# Fitting a nanobody to a surface of arginines, valines and exposed backbone

How does a binder grip a surface where positive charges, greasy side chains and exposed backbone lie side by side? It has to cover the nonpolar parts without leaving polar groups stripped of water and unpaired. That was the problem posed by a nucleotidyltransferase domain-containing protein from a Planctomycetota bacterium. All structures and outcomes here were computed, and none was measured.

The target: MQNISSVNELLNELKERLAATYGDRLDAVVLFGSEVRGDARADSDIDLLVVLRGPMDDYGIELERSLAAVYPVALRVERRVSVKLLGRRDYEQGDSPLVREVRRTGVAA

The starting nanobody: QVQLVETGGGLVQPGGSLRLSCTASGFSLSDFRVTWYRQAPGKQRELVAVISDDGDDTNYTDSVRGRFTISRDNTKNMVYLQMNSLKPEDTAVYYCNVAFESSWGQGTQVTVSS

Predicted starting complex, target first:
């Protein structure tokens, strides 16, 4: 894991922005991948999972909303935030490579 | 039902020790990184310590490094936080969590007071 204090600050800011965007629909915000494994480079993406409650019928619209919410953070830290979206049911019940990676490496806000 | 339960908190004097336990029910911890967090009154919840699914990798926030030790026993479905040389600034409610779980338990209160 990268420095825990910097991970704390990043995760808290991302969660605040996503909560403002999604309100009660926001189920979880999870940082995963290289940033939490400790092998991130300056040009590495920040890997973020956004988990939503309720129906999620249009992935592209939800992805654009998430990206807009996190863009000010990405600009400030000069790194790209790579967002993945899942519904709560798919996150809890799924066994995809993404879900397995998040289980192994993820840190929730 | 998936649940994490924190135990082992209490009131101790500065320099004292406590051992916190995190017990999972409804799922196996062996698939997950486990993180201890804490939240002091009026502050944001912060990460304190992390342990990999197999226990081989651990990390700590700077304020607890050298004083706290995270460990796990996957055969008992438990994770522990051994807290030594406790300071008043360690006073908080302590939580364990895994990324899979989006809800937080009740936590366990640690109070360090002279």
């Amino acid at each position: 894991m990268q420095n825990i204090s910097s991970v704390n600050e990043l995760l808290n800011e991302l969660k605040e922005r996503l909560a403002a965007t999604y309100g009660d629909r926001l189920d979880a915000v999870v940082l995963f991948g290289s940033e939490v494994r400790g092998d991130a480079r300056a040009d590495s993406d920040i890997d973020l999972l956004v988990v939503l409650r309720g129906p999620m019928d249009d992935y592209g619209i939800e992805l654009e909303r998430s990206l807009a919410a996190v863009y000010p953070v990405a600009l400030r830290v000069e790194r790209r935030v790579s967002v993945k979206l899942l519904g709560r049911r798919d996150y809890e019940q799924g066994d995809s490579p993404l879900v397995r990676e998040v289980r192994r490496t993820g840190v929730a806000a | 039902q998936v649940q994490l339960v924190e135990t082992g908190g209490g009131l101790v004097q500065p320099g004292g020790s406590l051992r916190l336990s995190c017990t999972a029910s409804g799922f196996s911890l062996s698939d997950f990184r486990v993180t201890w967090y804490r939240q002091a009154p009026g502050k944001q919840r912060e990460l304190v310590a992390v342990i990999s699914d197999d226990g081989d990798d651990t990390n700590y926030t700077d304020s607890v490094r050298g004083r706290f030790t995270i460990s796990r026993d996957n055969t008992k479905n438990m994770v522990y936080l051994q807290m030594n040389s406790l300071k008043p600034e360690d006073t908080a409610v302590y939580y364990c969590n895994v990324a899979f779980e989006s809800s937080w338990g009740q936590g366990t209160q640690v109070t360090v007071s002279s």

Numbering runs sequentially along each chain, with no antibody scheme. Each mutant was made from, and compared with, the incumbent, the best design up to that point.

## 1. Position 99

Mutating A to M at position 99, in CDR3, caused a large predicted loss. A99 had rested against target G106, its backbone hydrogen-bonded to target Y91. The mutant could not be placed reliably, perhaps because methionine needed more room. The starting design stayed.

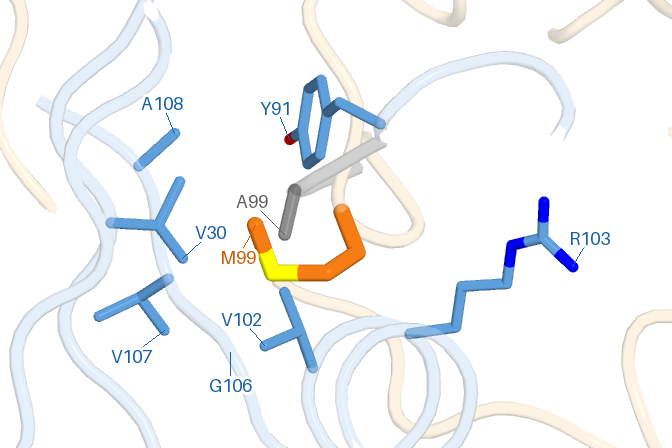
A to M at position 99, with the old side chain gray, the new one orange, and target residues including Y91 and G106 blue. The close-ups each come from a single predicted structure, whose polar contacts are dashed; the text follows the consensus of the predictions, so the two can differ.

## 2. Position 31

With D to S at position 31, in CDR1, predicted affinity was essentially unchanged, and the incumbent remained. Both residues only grazed target R103 and R104, so the negative charge apparently contributed little.

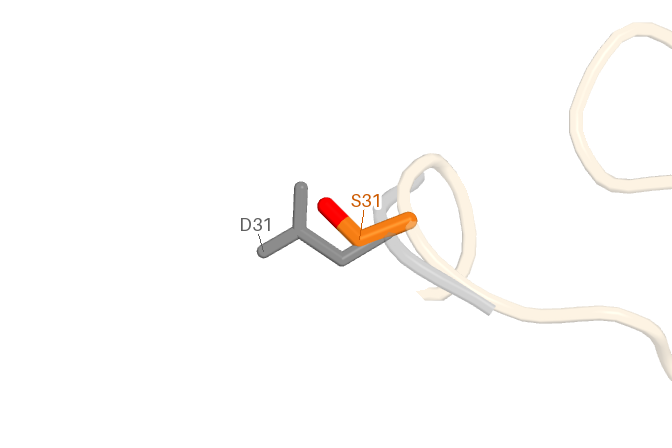
D to S at position 31, with no target residue near enough to draw.

## 3. Position 59

N to L at position 59, in CDR2, was predicted to impair binding and was dropped. Asparagine had hydrogen-bonded to the backbone of target M1 and leaned on target I4. Leucine, whose side chain cannot form hydrogen bonds, merely brushed target I4 and V36.

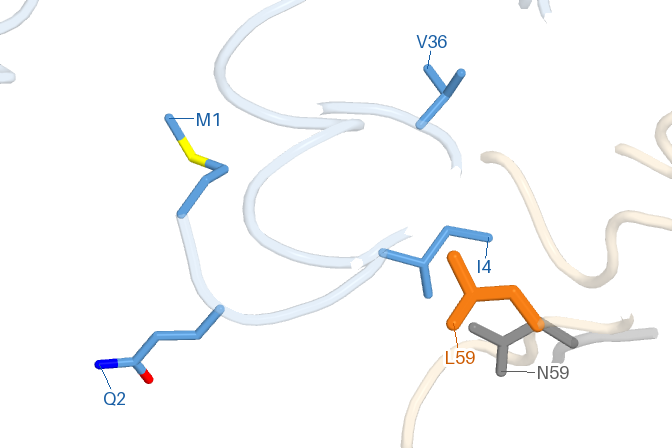
N to L at position 59, near target M1, Q2, I4 and V36.

## 4. Position 35

T to Y at position 35, in CDR1, sharply decreased predicted affinity. Threonine had lightly touched target V107, and the mutant gave no dependable complex. The ring may have been too bulky, and threonine stayed.

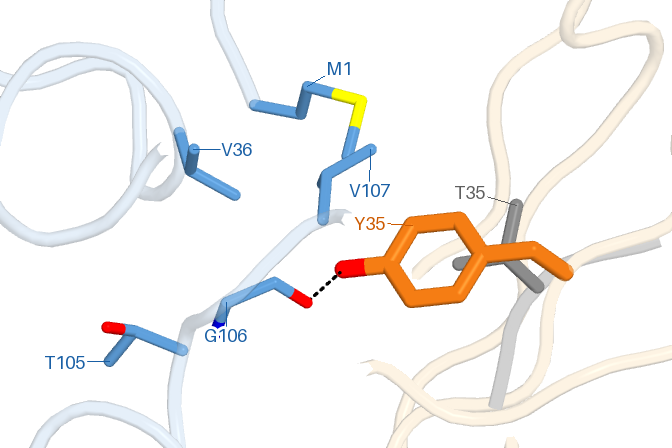
T to Y at position 35, near target V36, T105 and V107.

## 5. Position 32

F to R at position 32, in CDR1, increased predicted affinity, making this mutant the incumbent. Like phenylalanine, arginine lay against target R103, although this brought two positive charges together. Binder R33 gained a backbone-to-backbone hydrogen bond with target R104 while losing its packing on target V36. That new bond may have outweighed the repulsion.

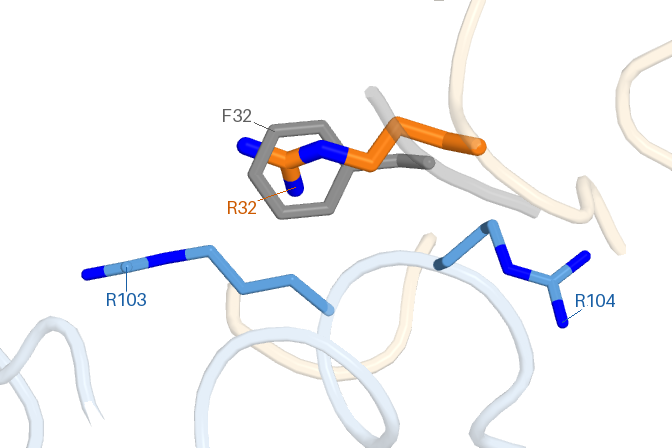
F to R at position 32, beside target R103 and R104.

## 6. Position 102

S to L at position 102, in CDR3, brought a predicted gain and was carried forward with R32. In the incumbent, serine had scarcely reached target D27 and R88. Leucine settled against target A28, V30 and Y91, with its backbone hydrogen-bonded to target R88. Covering this nonpolar patch probably supplied the benefit, though contacts also shifted elsewhere, including the loss of the close approach between binder R32 and target R103.

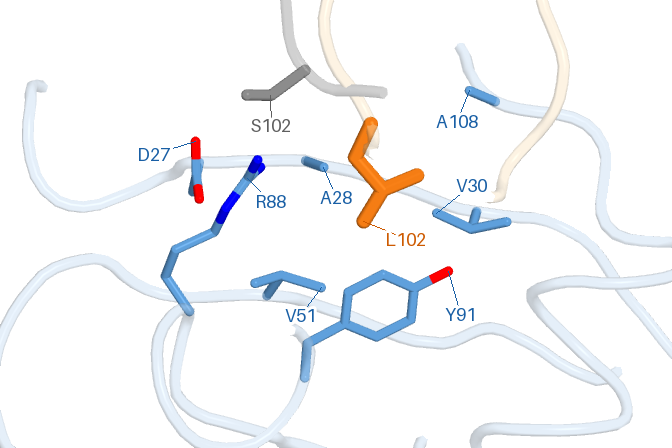
S to L at position 102, among target A28, V30, R88 and Y91.

## 7. Position 59

On this incumbent, N to L at position 59 made predicted binding far weaker and was discarded. Asparagine had by now bonded to the backbone of both target M1 and Q2, whereas leucine only skimmed target I4. Losing two polar partners could explain the heavier penalty this time.

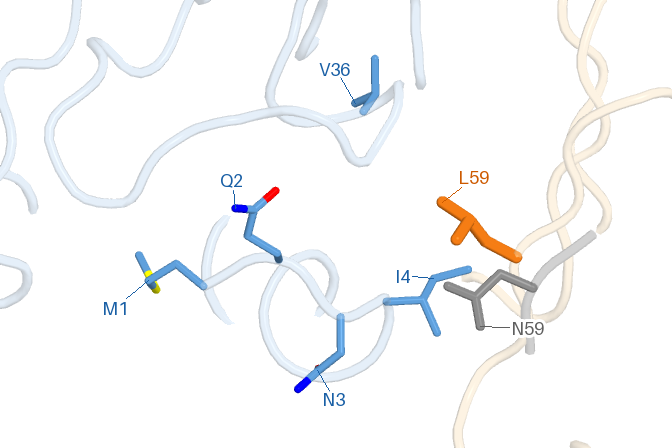
N to L at position 59, facing target M1, Q2, N3 and I4.

## 8. Positions 99 and 102

Combining A to N at position 99 with L to I at position 102 was computed to be highly unfavorable, and neither was kept. N99 bonded to the backbone of target R103 but lacked alanine's contacts with target Y91, V102 and G106. I102 met target R88 and Y91 while missing A28 and V30. Either mutation, or both, could have been responsible.

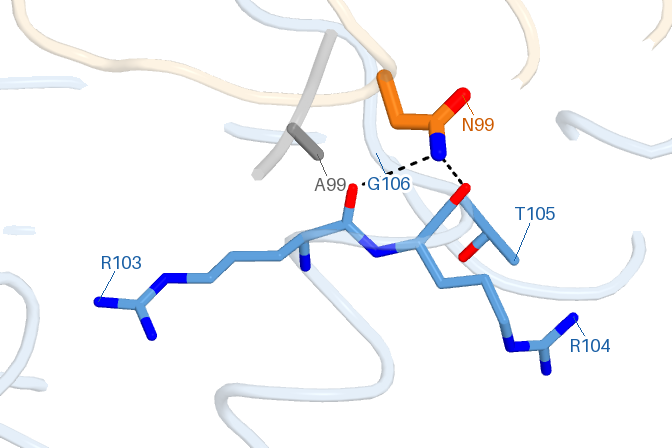
A to N at position 99, near target R103 through G106, with the old binder laid onto the new pose.

## 9. Position 101

E to G at position 101, in CDR3, decreased predicted affinity, so glutamate stayed. Its backbone hydrogen bond to target R88 disappeared, as did the one from binder A99 to target Y91. Glycine's flexibility may have loosened the loop that presented both.

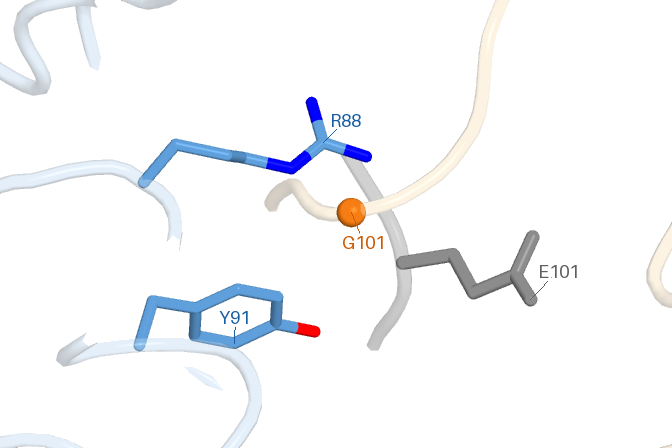
E to G at position 101, beside target R88 and Y91.

## 10. Position 100

F to L at position 100, in CDR3, produced a predicted loss and was set aside. Phenylalanine had lain against target R103, and leucine additionally reached target L49, Y91 and V102. However, hydrogen bonds from binder positions 32, 99 and 100 were lost, suggesting that the wider packing came at the cost of polar anchoring.

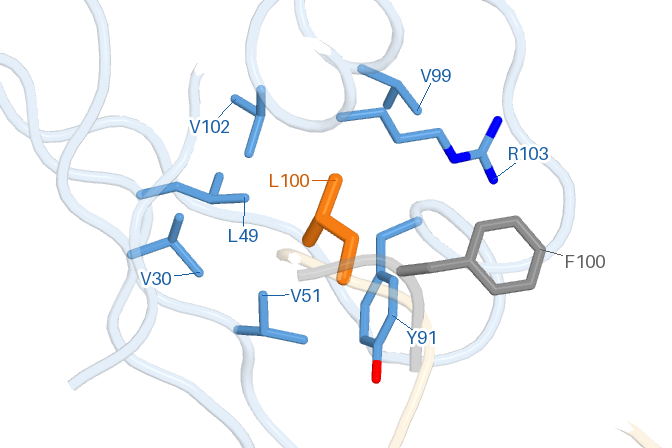
F to L at position 100, among target L49, Y91, V102 and R103, with the old binder laid onto the new pose.

## 11. Positions 33 and 100

R to I at position 33, in CDR1, together with F to L at position 100, was predicted to impair binding severely. R33 had covered target V36 and T105 and bonded to the backbone of both and of target R104. Isoleucine retained only the packing on T105, while L100 hardly met the target. Leucine alone had cost less, which suggested that I33 added to the damage. The incumbent stood.

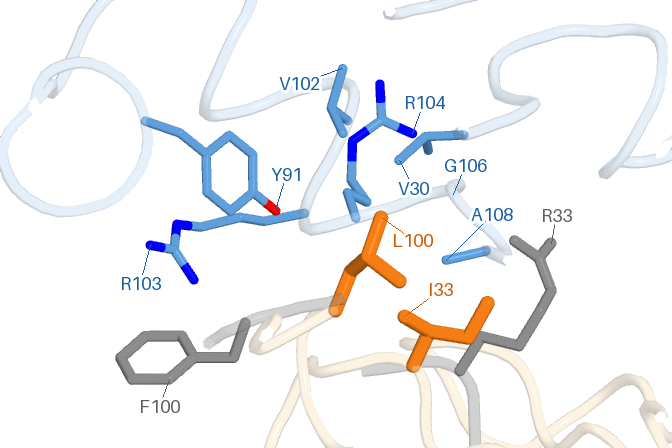
R to I at position 33 and F to L at position 100, near target Y91, R103 and R104.

## 12. Position 100

Predicted binding was weaker with F to Y at position 100, and phenylalanine remained. Tyrosine left target R103 to lie against target R88 and Y91, hydrogen-bonding to R88. The added hydroxyl may have drawn the ring into a less useful position.

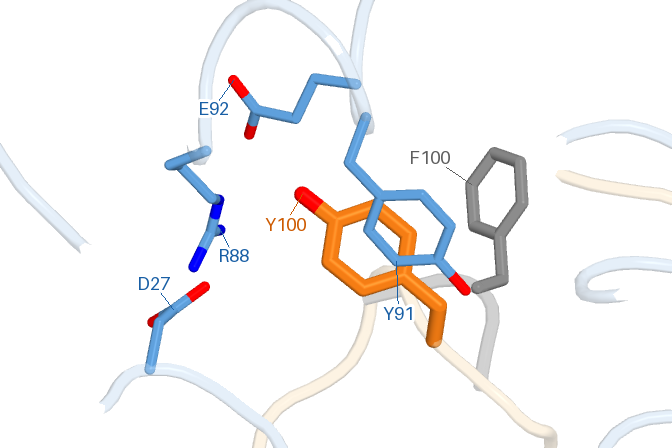
F to Y at position 100, near target R88 and Y91, with the old binder laid onto the new pose.

## 13. Positions 31 and 33

Pairing D to R at position 31 with R to Y at position 33 was predicted to improve binding, and both entered the incumbent. Position 31 still only brushed target R104. Y33 gave up arginine's side-chain hydrogen bonds but kept the backbone bond with target R104, and its packing extended from target V36 and T105 to R37. The broad ring was a plausible source of the gain, but neither mutation was tested alone.

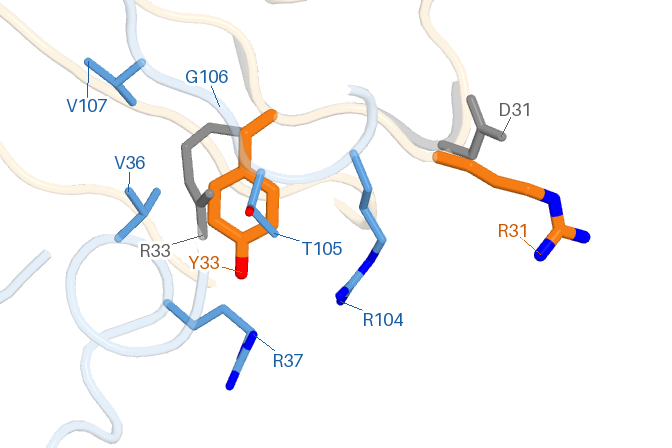
R to Y at position 33 and D to R at position 31, near target V36, R37, R104 and T105.

## 14. Position 32

R to D at position 32 gave a large predicted loss and was rejected. An acid might seem suited to target R103 and R104, but both old and new residues made only glancing contact with them. Binder E101 lost its backbone bond to target R88, yet the local contacts did not explain the result.

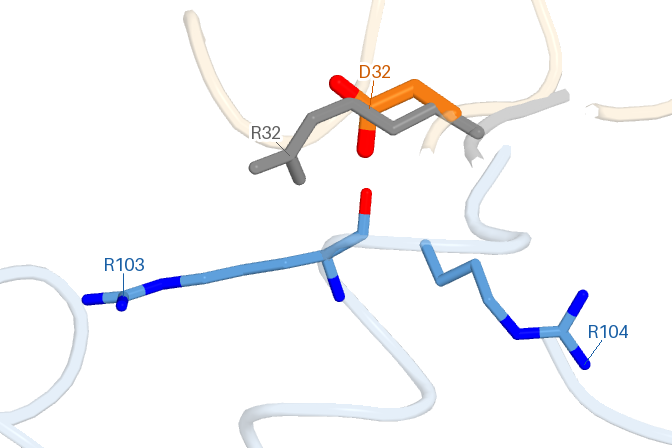
R to D at position 32, beside target R103 and R104.

## 15. Position 35

Predicted affinity decreased steeply with T to D at position 35, leaving the incumbent in place. Threonine had just reached target V107, and no trustworthy pose emerged for the mutant. This position may have been too sheltered to accept a charge.

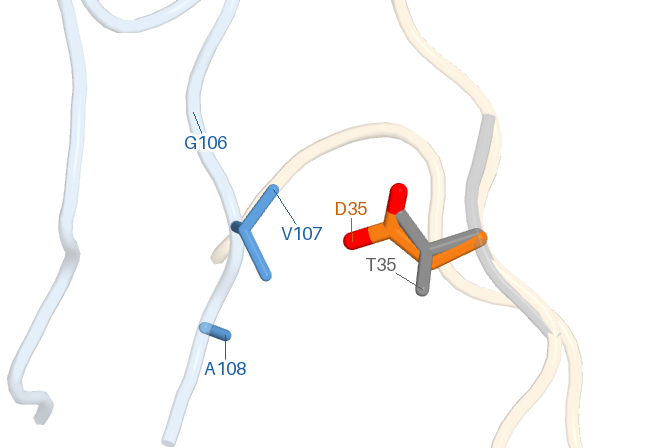
T to D at position 35, near target G106, V107 and A108, with the mutant laid onto the earlier pose.

## 16. Positions 35 and 101

T to G at position 35 plus E to Y at position 101 was computed to be strongly unfavorable, and both were dropped. Neither new residue held a lasting contact. The backbone bond from position 101 to target R88 vanished, and binder L102 slipped off target A28. The two mutations' effects could not be separated.

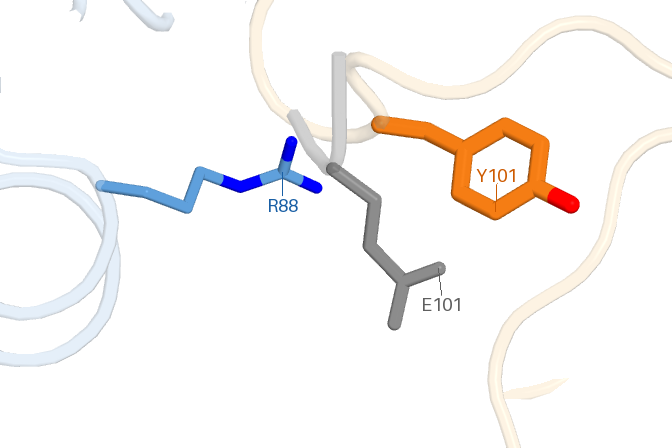
E to Y at position 101, with target R88.

## 17. Positions 50 and 100

V to D at position 50, in CDR2, with F to D at position 100 made predicted binding much weaker, and the incumbent held. V50 had grazed target M1 and I4, and F100 had rested on target R103. No reliable complex was found for the mutant. Placing charges where nonpolar groups had sat was probably costly, though neither mutation was isolated.

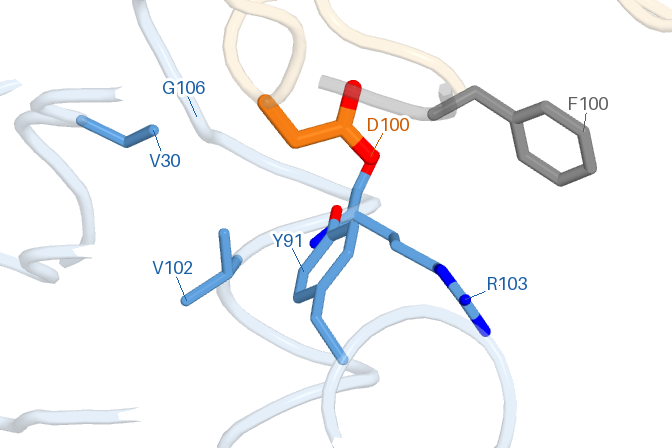
F to D at position 100, near target Y91, V102 and R103, with the mutant laid onto the earlier pose.

## What the predictions favored

The best design was mutant 13, with predicted binding far stronger than at the start. It carried D to R at position 31, F to R at position 32, R to Y at position 33 and S to L at position 102.

Its sequence: QVQLVETGGGLVQPGGSLRLSCTASGFSLSRRYVTWYRQAPGKQRELVAVISDDGDDTNYTDSVRGRFTISRDNTKNMVYLQMNSLKPEDTAVYYCNVAFELSWGQGTQVTVSS

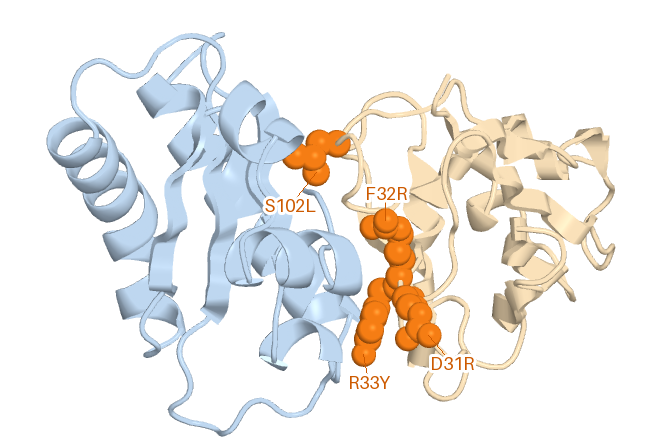
The final complex, with the target pale blue, the binder pale orange, and side chains that differ from the start as orange spheres.

In CDR3, the predictions favored leucine at 102 to cover target A28, V30 and Y91, a small alanine at 99, phenylalanine at 100 against target R103, and glutamate at 101 with its backbone bonded to target R88. In CDR1, they favored arginine at 32, threonine at 35, and tyrosine at 33 across target V36, R37 and T105, the last tested only alongside R31. Position 59 did best with asparagine's amide paired to the target's N-terminal backbone. Binder Y37, L47 and T61, and the salt bridge from D53 to target R104, also supported the modelled interface but were never varied.

The predictions argued against larger residues at 99, a bulky ring or an acid at 35, leucine at 59, leucine or tyrosine at 100, glycine at 101, and aspartate at 32, despite the nearby target arginines. Overall, they favored close nonpolar packing that left the backbone hydrogen bonds intact.